# Nanobody design against a DUF3572 family protein

The target was a DUF3572 family protein from Salinarimonadaceae.

Target sequence: MKLPSPDQARETAIAVFARIVADEERLGRFFDLTGLRPDGIREASTTPQFFEAVLDHVVNYEPLLVEIAAELDMDPHAIVAAHACLAPRPPE

Starting nanobody, numbered sequentially along the chain: QVQLQESGGGLVQAGGSLRLSCTVSGRTSSYYVMGWFRQAAGKGREFVAAMIWIADLTYHTDSVKGRFTISKDSAKNTMYLQMNSLKPEDTAVYYCAHVIALSPSGKADKADNWGQGTQVTVSS

Structure prediction before any mutation:
């Protein structure tokens, strides 16, 4: 399986986040589980850690992953690969 | 329900600039995705750009990247599409839309609501 580029992974994360934002229940769960405040989203989204956190939220909750993948007409494995591309590396 | 009204279309010469506006009313939440689509005569509707409203995250199709900029004025509940370096190929009816599914491959899915459209004509 080919890993996406970091740019492709970021674009996937944006698309995934758009599906979360468009659904009030999904967005509420995102705030609850990540601890982000609604008024902090704009600032958080300026950091690369935000996009990894979006994908992590979805990858670790399979019902949401499957639903969003279907809505985006993409293989759920592609979202998992984007997460792997952005996941933090262990320190050396 | 969200109500959308586009404005700002018109005739412009190639290389020129134009700014479209989309005024949003009737919504009950600030958590949504807005976008622009266009439809040239005899063609299907194609995705242009989108914005995740609360995050100021934007997403542009490749053919307009660097030339078009999506933005908003939250106080006026208005989304803008600034179109620079216009080409005859940009001639189309432009629609704003609410709640967009985006694909990494660049094609947008169905929007929940559409405006009535505004004509942009770029002459050579």

All structures and effects on binding described here were predicted by computer, and none was measured.

Round 1. D56->E left predicted affinity essentially unchanged. In CDR2 of the nanobody, D56 lay against target R42 and formed a salt bridge with it. Glutamate, with the same charge and one more methylene, did likewise, so either acid seemed to serve in this pose. The starting design was retained.

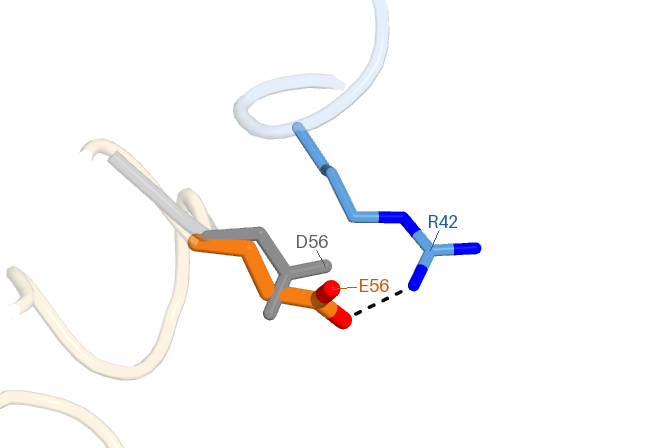
D56->E beside target R42, with the old side chain in gray, the new one in orange and target residues in blue. These views use one predicted model apiece and draw its polar contacts as dashes; the description keeps to bonds found in a majority of the models.

Round 2. V33->Y + D56->Y + I100->W + L102->W gave a poorer predicted binder, which the model could not place reliably. V33 in CDR1 had rested on target A18, while I100 and L102 in CDR3 had only grazed target R19, A18 and L72. The new rings may have been too bulky, and tyrosine at 56 could not replace the salt bridge to target R42, but these effects could not be separated. The set was dropped.

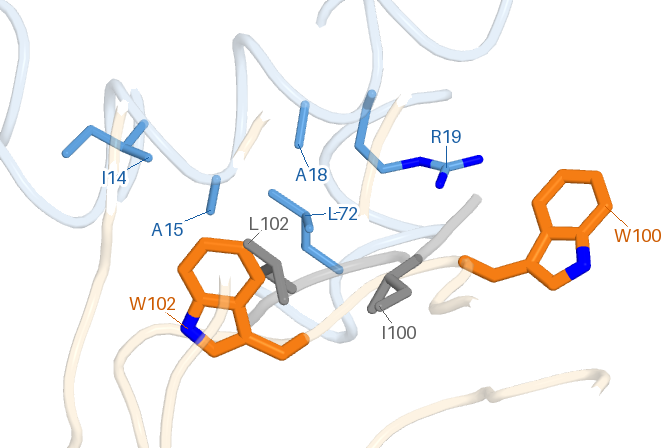
L102->W and I100->W with target I14, A15, A18, R19 and L72.

Round 3. M34->L was about as likely to bind as the starting design, by the model. Neither side chain at this CDR1 position made lasting contact with the target, as expected for a residue that usually points into the nanobody core. Binder L57 picked up a contact with target F17, but the mutation was not kept.

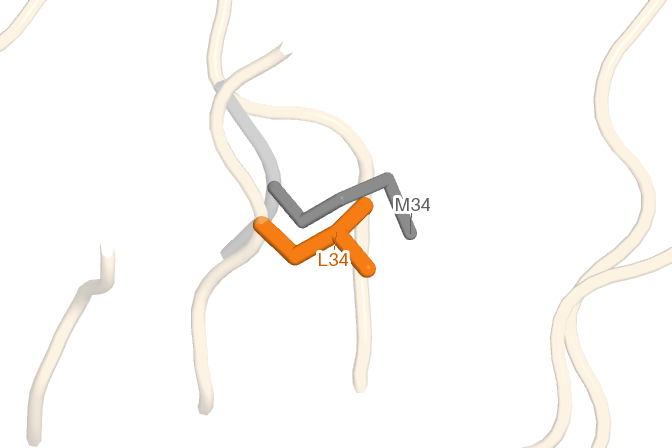
M34->L, with no target residue near enough to be drawn.

Round 4. With A55->Y + D56->E + L57->I + Y59->H, all in CDR2, predicted affinity increased. A55 had offered a backbone hydrogen bond to target S45, whereas tyrosine laid its ring against the hydrophobic F17, V21 and I41. I57 kept the leucine's contacts with target S45 and F51 and added I14, F17 and F50. H59 settled against target E11 and I14, where tyrosine had only brushed E11, and E56 preserved the salt bridge to R42.

The pose shifted, and binder V33 left target A18. Fuller coverage of the target's nonpolar surface probably explained the gain, though no single mutation could be credited from this round. This became the best design so far.

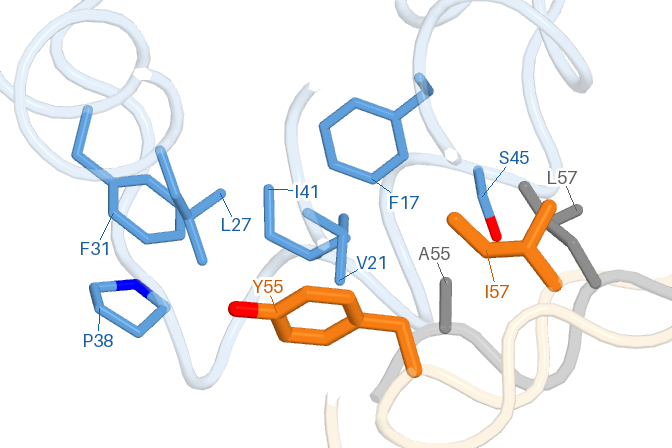
L57->I and A55->Y among target F17, V21, L27, F31, P38, I41 and S45.

Round 5. E56->D made the nanobody much less likely to bind, by the model. E56 had been paired with target R42, and the aspartate variant had no dependable pose. The two acids had been interchangeable in round 1, so the shifted pose may have needed glutamate's longer reach. E56 stayed.

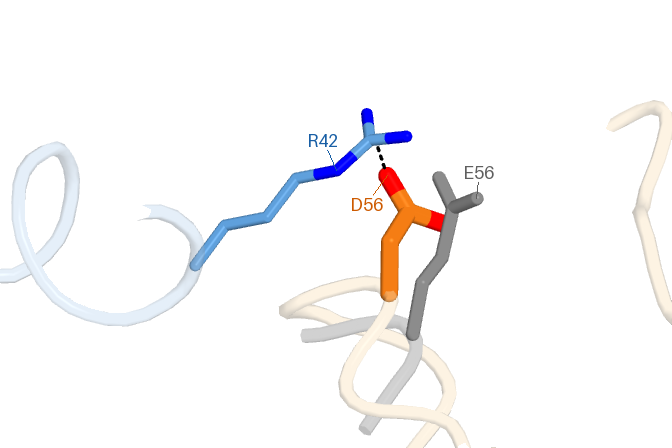
E56->D next to target R42.

Round 6. Predicted affinity fell sharply with I52->L + Y55->M + P104->A + S105->D, and no convincing complex emerged. In CDR2, I52 had covered target F17, A18 and V21, with Y55 alongside. In CDR3, P104 had sat against target E11, T12, A15 and M74, while S105 had no regular partner. The replacements at 52 and 55 were still hydrophobic, so shape may have mattered, but losing the rigid proline or adding a charge could also have been responsible. None was kept.

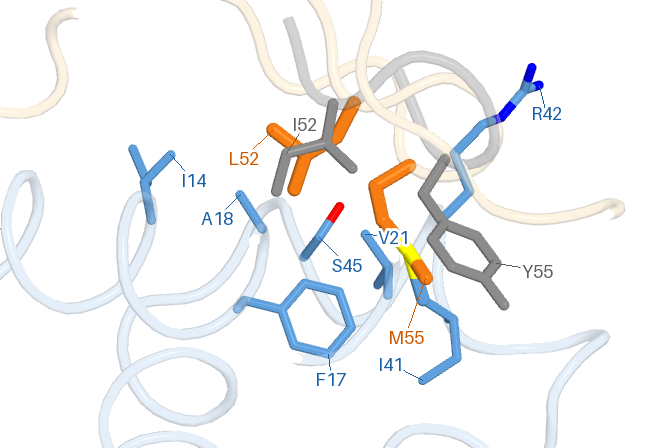
Y55->M and I52->L with target I14, F17, A18, V21, I41, R42 and S45.

Round 7. I57->M produced a far poorer predicted binder. Isoleucine had nestled among target I14, F17, S45, F50 and F51, and with methionine the model found no reliable arrangement. This largely hydrophobic site appeared to prefer a compact, branched side chain to a long, flexible one. I57 was retained.

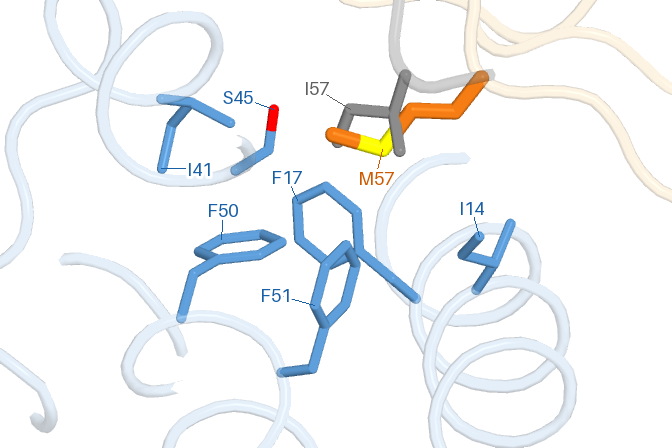
I57->M among target I14, F17, I41, S45, F50 and F51.

Round 8. Y55->Q greatly decreased predicted affinity and left the pose uncertain. The tyrosine ring had covered target F17, V21 and I41. Glutamine would bring a polar amide to that greasy patch, where it would probably be poorly compensated for losing its water. Y55 remained.

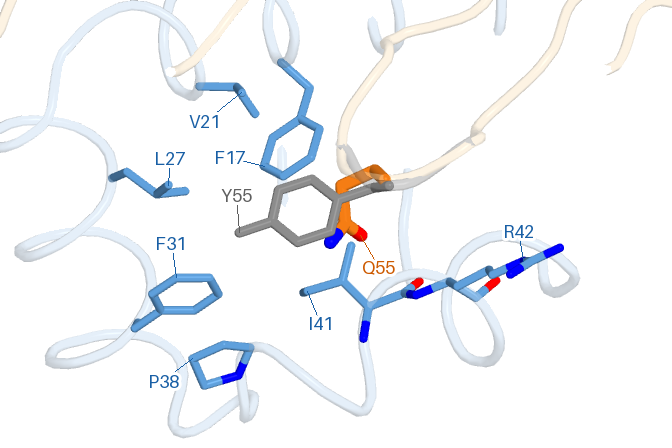
Y55->Q laid onto the earlier design's pose, with target F17, V21, L27, F31, P38, I41 and R42.

Round 9. The combination E56->Q + I57->V + A101->P + L102->I was less likely to bind, by the model. Q56 hydrogen-bonded to target R42 but could not form a salt bridge, and the smaller V57 no longer reached target I14 or F50. In CDR3, P101 rested on target L72, which alanine had only skimmed, while I102 lost the leucine's faint contacts.

As the pose shifted, binder F47, H59 and T61 gained contacts with target E11, R10 and D7, respectively. However, binder I52 left target V21, Y55 left F17, and I100 lost its backbone hydrogen bond to R19. The gains apparently did not offset these losses, and the set was discarded.

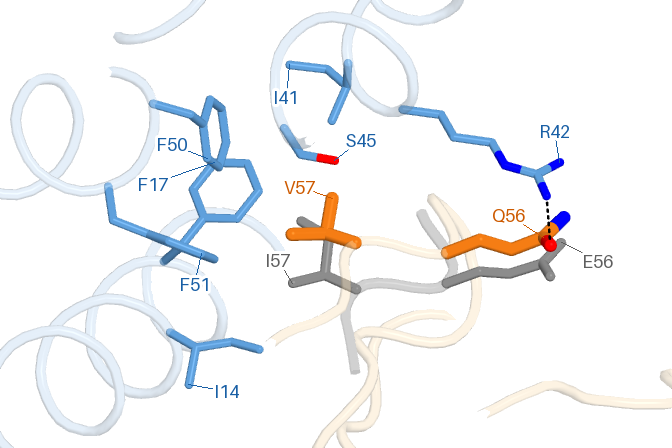
I57->V and E56->Q with target I14, F17, I41, R42, S45, F50 and F51.

Round 10. Y31->R + A101->E + L102->V + P104->I decreased predicted affinity. In CDR1, Y31 had no persistent contact at this stage, whereas arginine lay against target V21 and A22, hydrogen-bonded to the V21 backbone and formed a salt bridge with E24. Meanwhile CDR3 loosened: E101 and V102 were out of steady contact, and I104 merely grazed target E11 where proline had also met T12, A15 and M74.

Binder F47, H59 and T61 gained the same contacts as in round 9, and Y55 again left target F17. The lost packing may have outweighed the new polar interactions. These mutations were not carried forward.

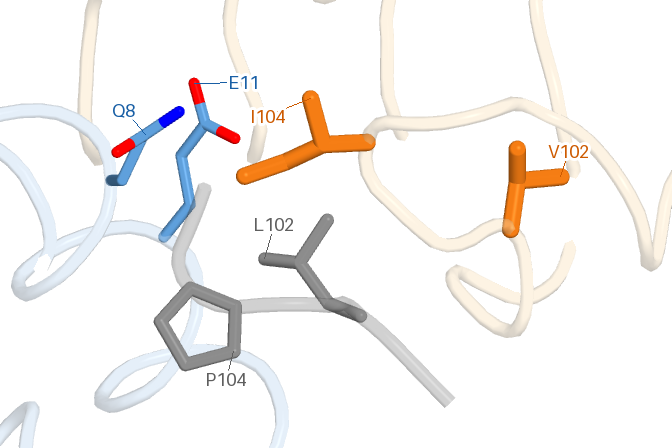
P104->I and L102->V near target Q8 and E11, with the old binder laid onto the new pose.

Round 11. M34->L, now in the background of the altered CDR2, yielded a better predicted binder. Position 34 still had no direct partner, but binder T58 gained a backbone hydrogen bond to target R10. A change in core packing may have adjusted the loops, although the contacts did not explain the difference from round 3. This became the best design so far.

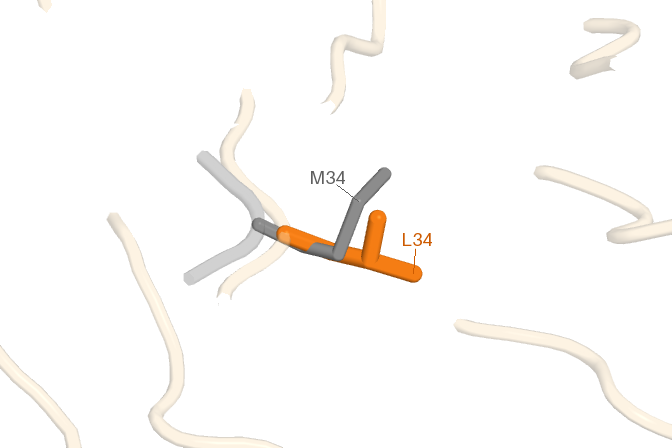
M34->L, with no target residue within drawing distance.

Round 12. S30->M + I52->V + T58->E + L102->Y was far less likely to bind, by the model, and could not be positioned with any certainty. S30 in CDR1 had made no lasting contact, and T58 had reached target R10 through its backbone. Valine at 52 may have underfilled the space over target F17, A18 and V21, or tyrosine at 102 may have crowded I14 and A15. The cause remained unresolved, and the set was dropped.

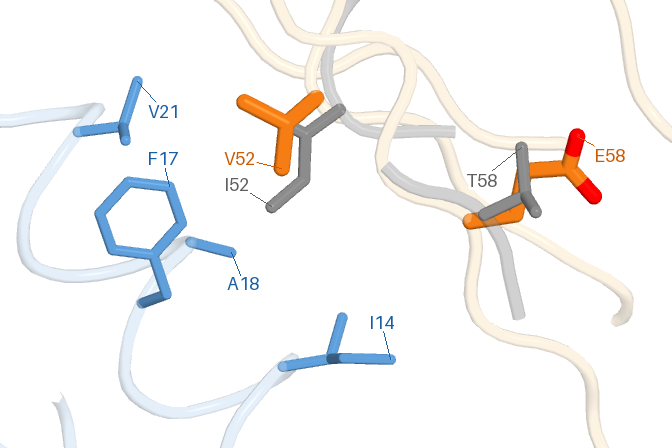
I52->V and T58->E with target I14, F17, A18 and V21.

Round 13. L102->G caused a steep decrease in predicted affinity, with no trustworthy pose. The leucine had only lightly touched target I14, A15 and L72, so its contacts hardly accounted for the loss. It may have supported the shape of CDR3, which glycine would leave more flexible. L102 was kept.

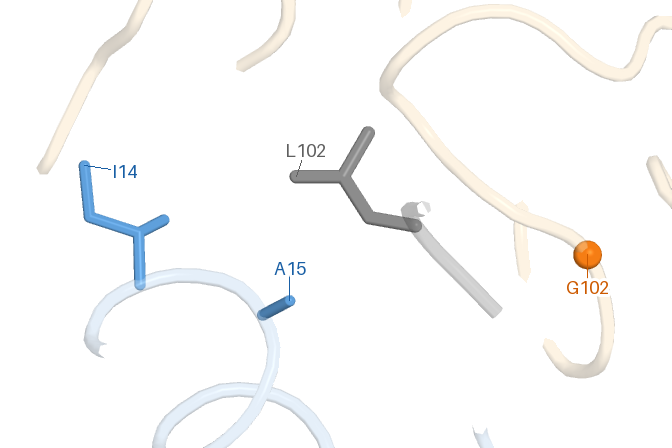
L102->G laid onto the earlier design's pose, beside target I14 and A15.

Round 14. L102->V also made a much poorer predicted binder. Valine still grazed target A15 and L72, but not I14. Elsewhere, binder V33 regained target A18, while I57 lost F50 and T58 lost its hydrogen bond to R10. These changes suggested that leucine's length helped seat the whole nanobody, including CDR2. L102 again stayed.

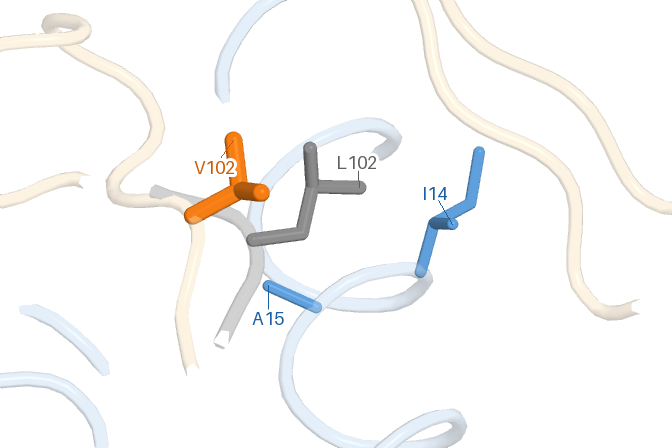
L102->V beside target I14 and A15.

Round 15. With A101->I, predicted affinity increased greatly. Alanine had scarcely reached target E71, whereas isoleucine pressed against R19, whose long aliphatic stem can be a good partner for a hydrophobic side chain. That packing probably supplied the gain, which came despite the loss of the hydrogen bond from binder T58 to target R10. The variant became the best design so far.

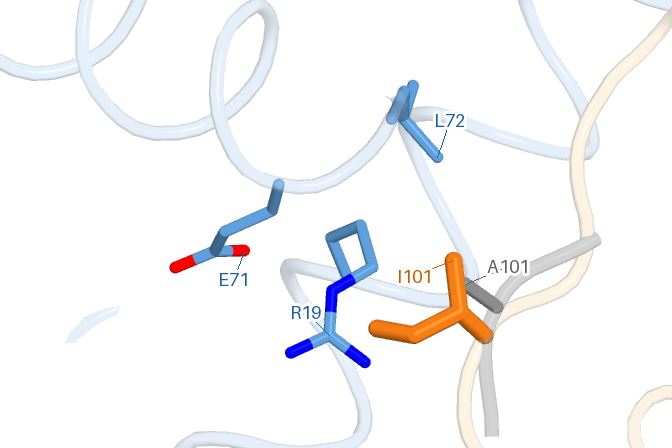
A101->I with target R19, E71 and L72.

Round 16. D109->S was more likely to bind, by the model. Neither residue at this CDR3 position had steady contact with the target, though the bond from binder T58 to target R10 returned. Removing a negative charge may have helped against an acidic target, or may have altered the loop, but the contacts gave no direct explanation. This was adopted as the best design so far.

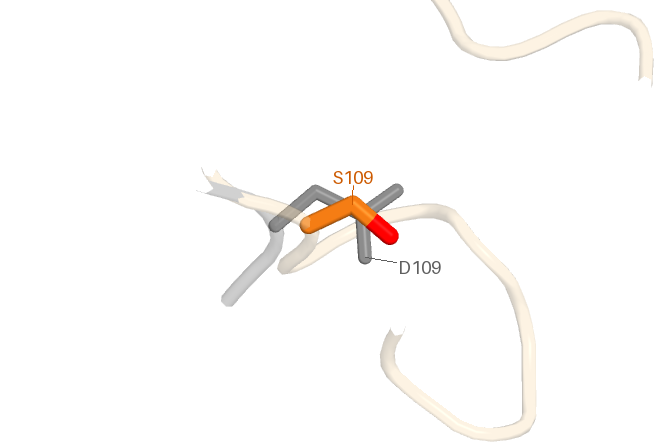
D109->S, with no target residue close enough to be shown.

Round 17. Y55->A lowered predicted affinity. Alanine recovered the original backbone hydrogen bond to target S45 but gave up the ring's contacts with F17, V21 and I41. Binder Y31 gained target L27, and V33 and L102 gained A18, while Y32 left V21 and A22 and T58 lost R10. This single reversal supported a contribution from the tyrosine in round 4. Alanine, unlike glutamine, still allowed a defined pose, perhaps because it put no polar side chain into the patch. Y55 was retained.

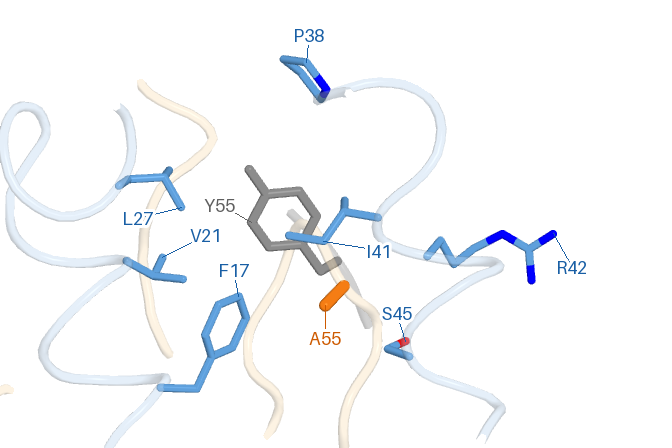
Y55->A with target F17, V21, L27, P38, I41, R42 and S45.

Round 18. I101->F was a poorer predicted binder. The ring lay against target L72 instead of R19, and neighbouring binder I100 lost its backbone hydrogen bond to R19. Proline in round 9 had shown the same pattern, suggesting that engaging R19 was worth more than reaching L72. I101 stayed.

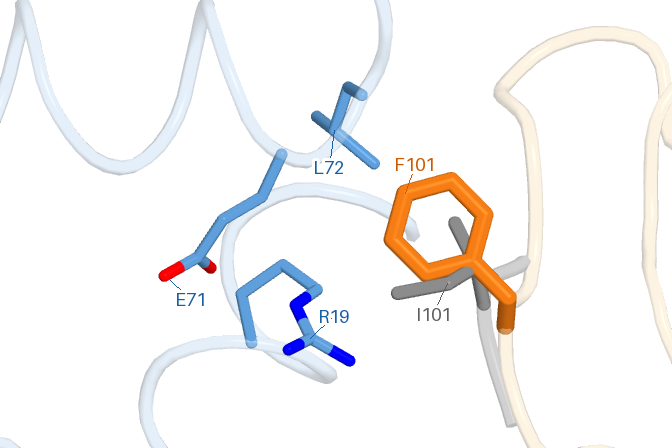
I101->F with target R19, E71 and L72.

Round 19. L102->R was much less likely to bind, by the model, which settled on no reliable pose. A long, charged side chain was probably ill suited to leucine's nonpolar surroundings at target I14, A15 and L72. The mutation was rejected.

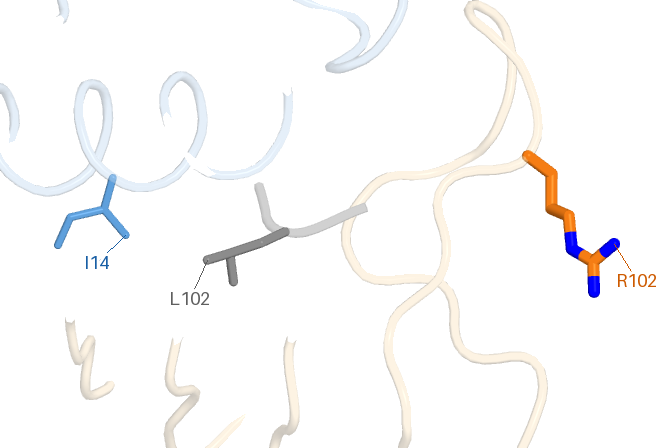
L102->R laid onto the earlier design's pose, near target I14.

The best design overall was that of round 16, carrying M34->L + A55->Y + D56->E + L57->I + Y59->H + A101->I + D109->S. It was a far better predicted binder than the starting nanobody, and its interface was modelled with confidence.

Final sequence: QVQLQESGGGLVQAGGSLRLSCTVSGRTSSYYVLGWFRQAAGKGREFVAAMIWIYEITHHTDSVKGRFTISKDSAKNTMYLQMNSLKPEDTAVYYCAHVIILSPSGKASKADNWGQGTQVTVSS

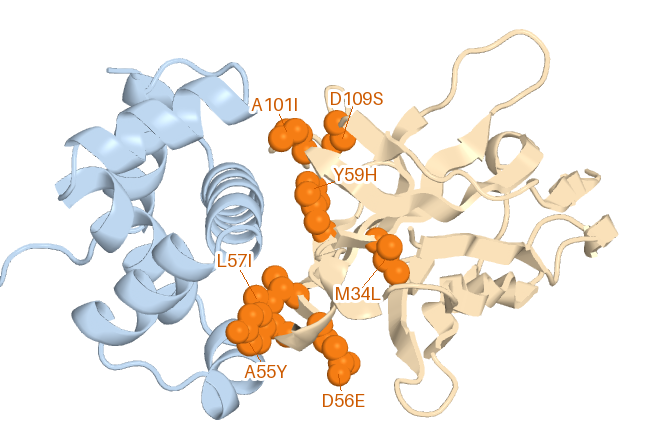
The whole final complex, with the target in pale blue, the binder in pale orange and side chains that differ from the start as orange spheres.

For this target, the predictions favored close hydrophobic coverage of the helical surface around F17, mainly by CDR2. That meant an aromatic tyrosine at binder position 55 against target F17, V21 and I41, and a branched isoleucine at 57 against I14, F17, F50 and F51. Binder I52 and Y32 extended the coverage over target A18, V21 and A22, though neither was tested alone. At the edges, the model favored glutamate at 56 for target R42, while binder H59 met E11 and I14, and framework K65 paired with D7 and E11. Binder D62 remained near those same acids, a possible repulsion that went untested.

In CDR3, the predictions favored isoleucine at 101 against target R19, alongside the backbone hydrogen bond from I100, and leucine at 102 despite its light contacts. P104 covered target T12, A15 and M74, and both sets that replaced it fared worse. Away from the interface, L34 and S109 helped in the backgrounds where they were adopted. The changes to avoid, by the model, were a small or polar residue at 55, a shorter acid at 56 once CDR2 had shifted, methionine at 57, phenylalanine at 101, and a smaller or charged side chain at 102.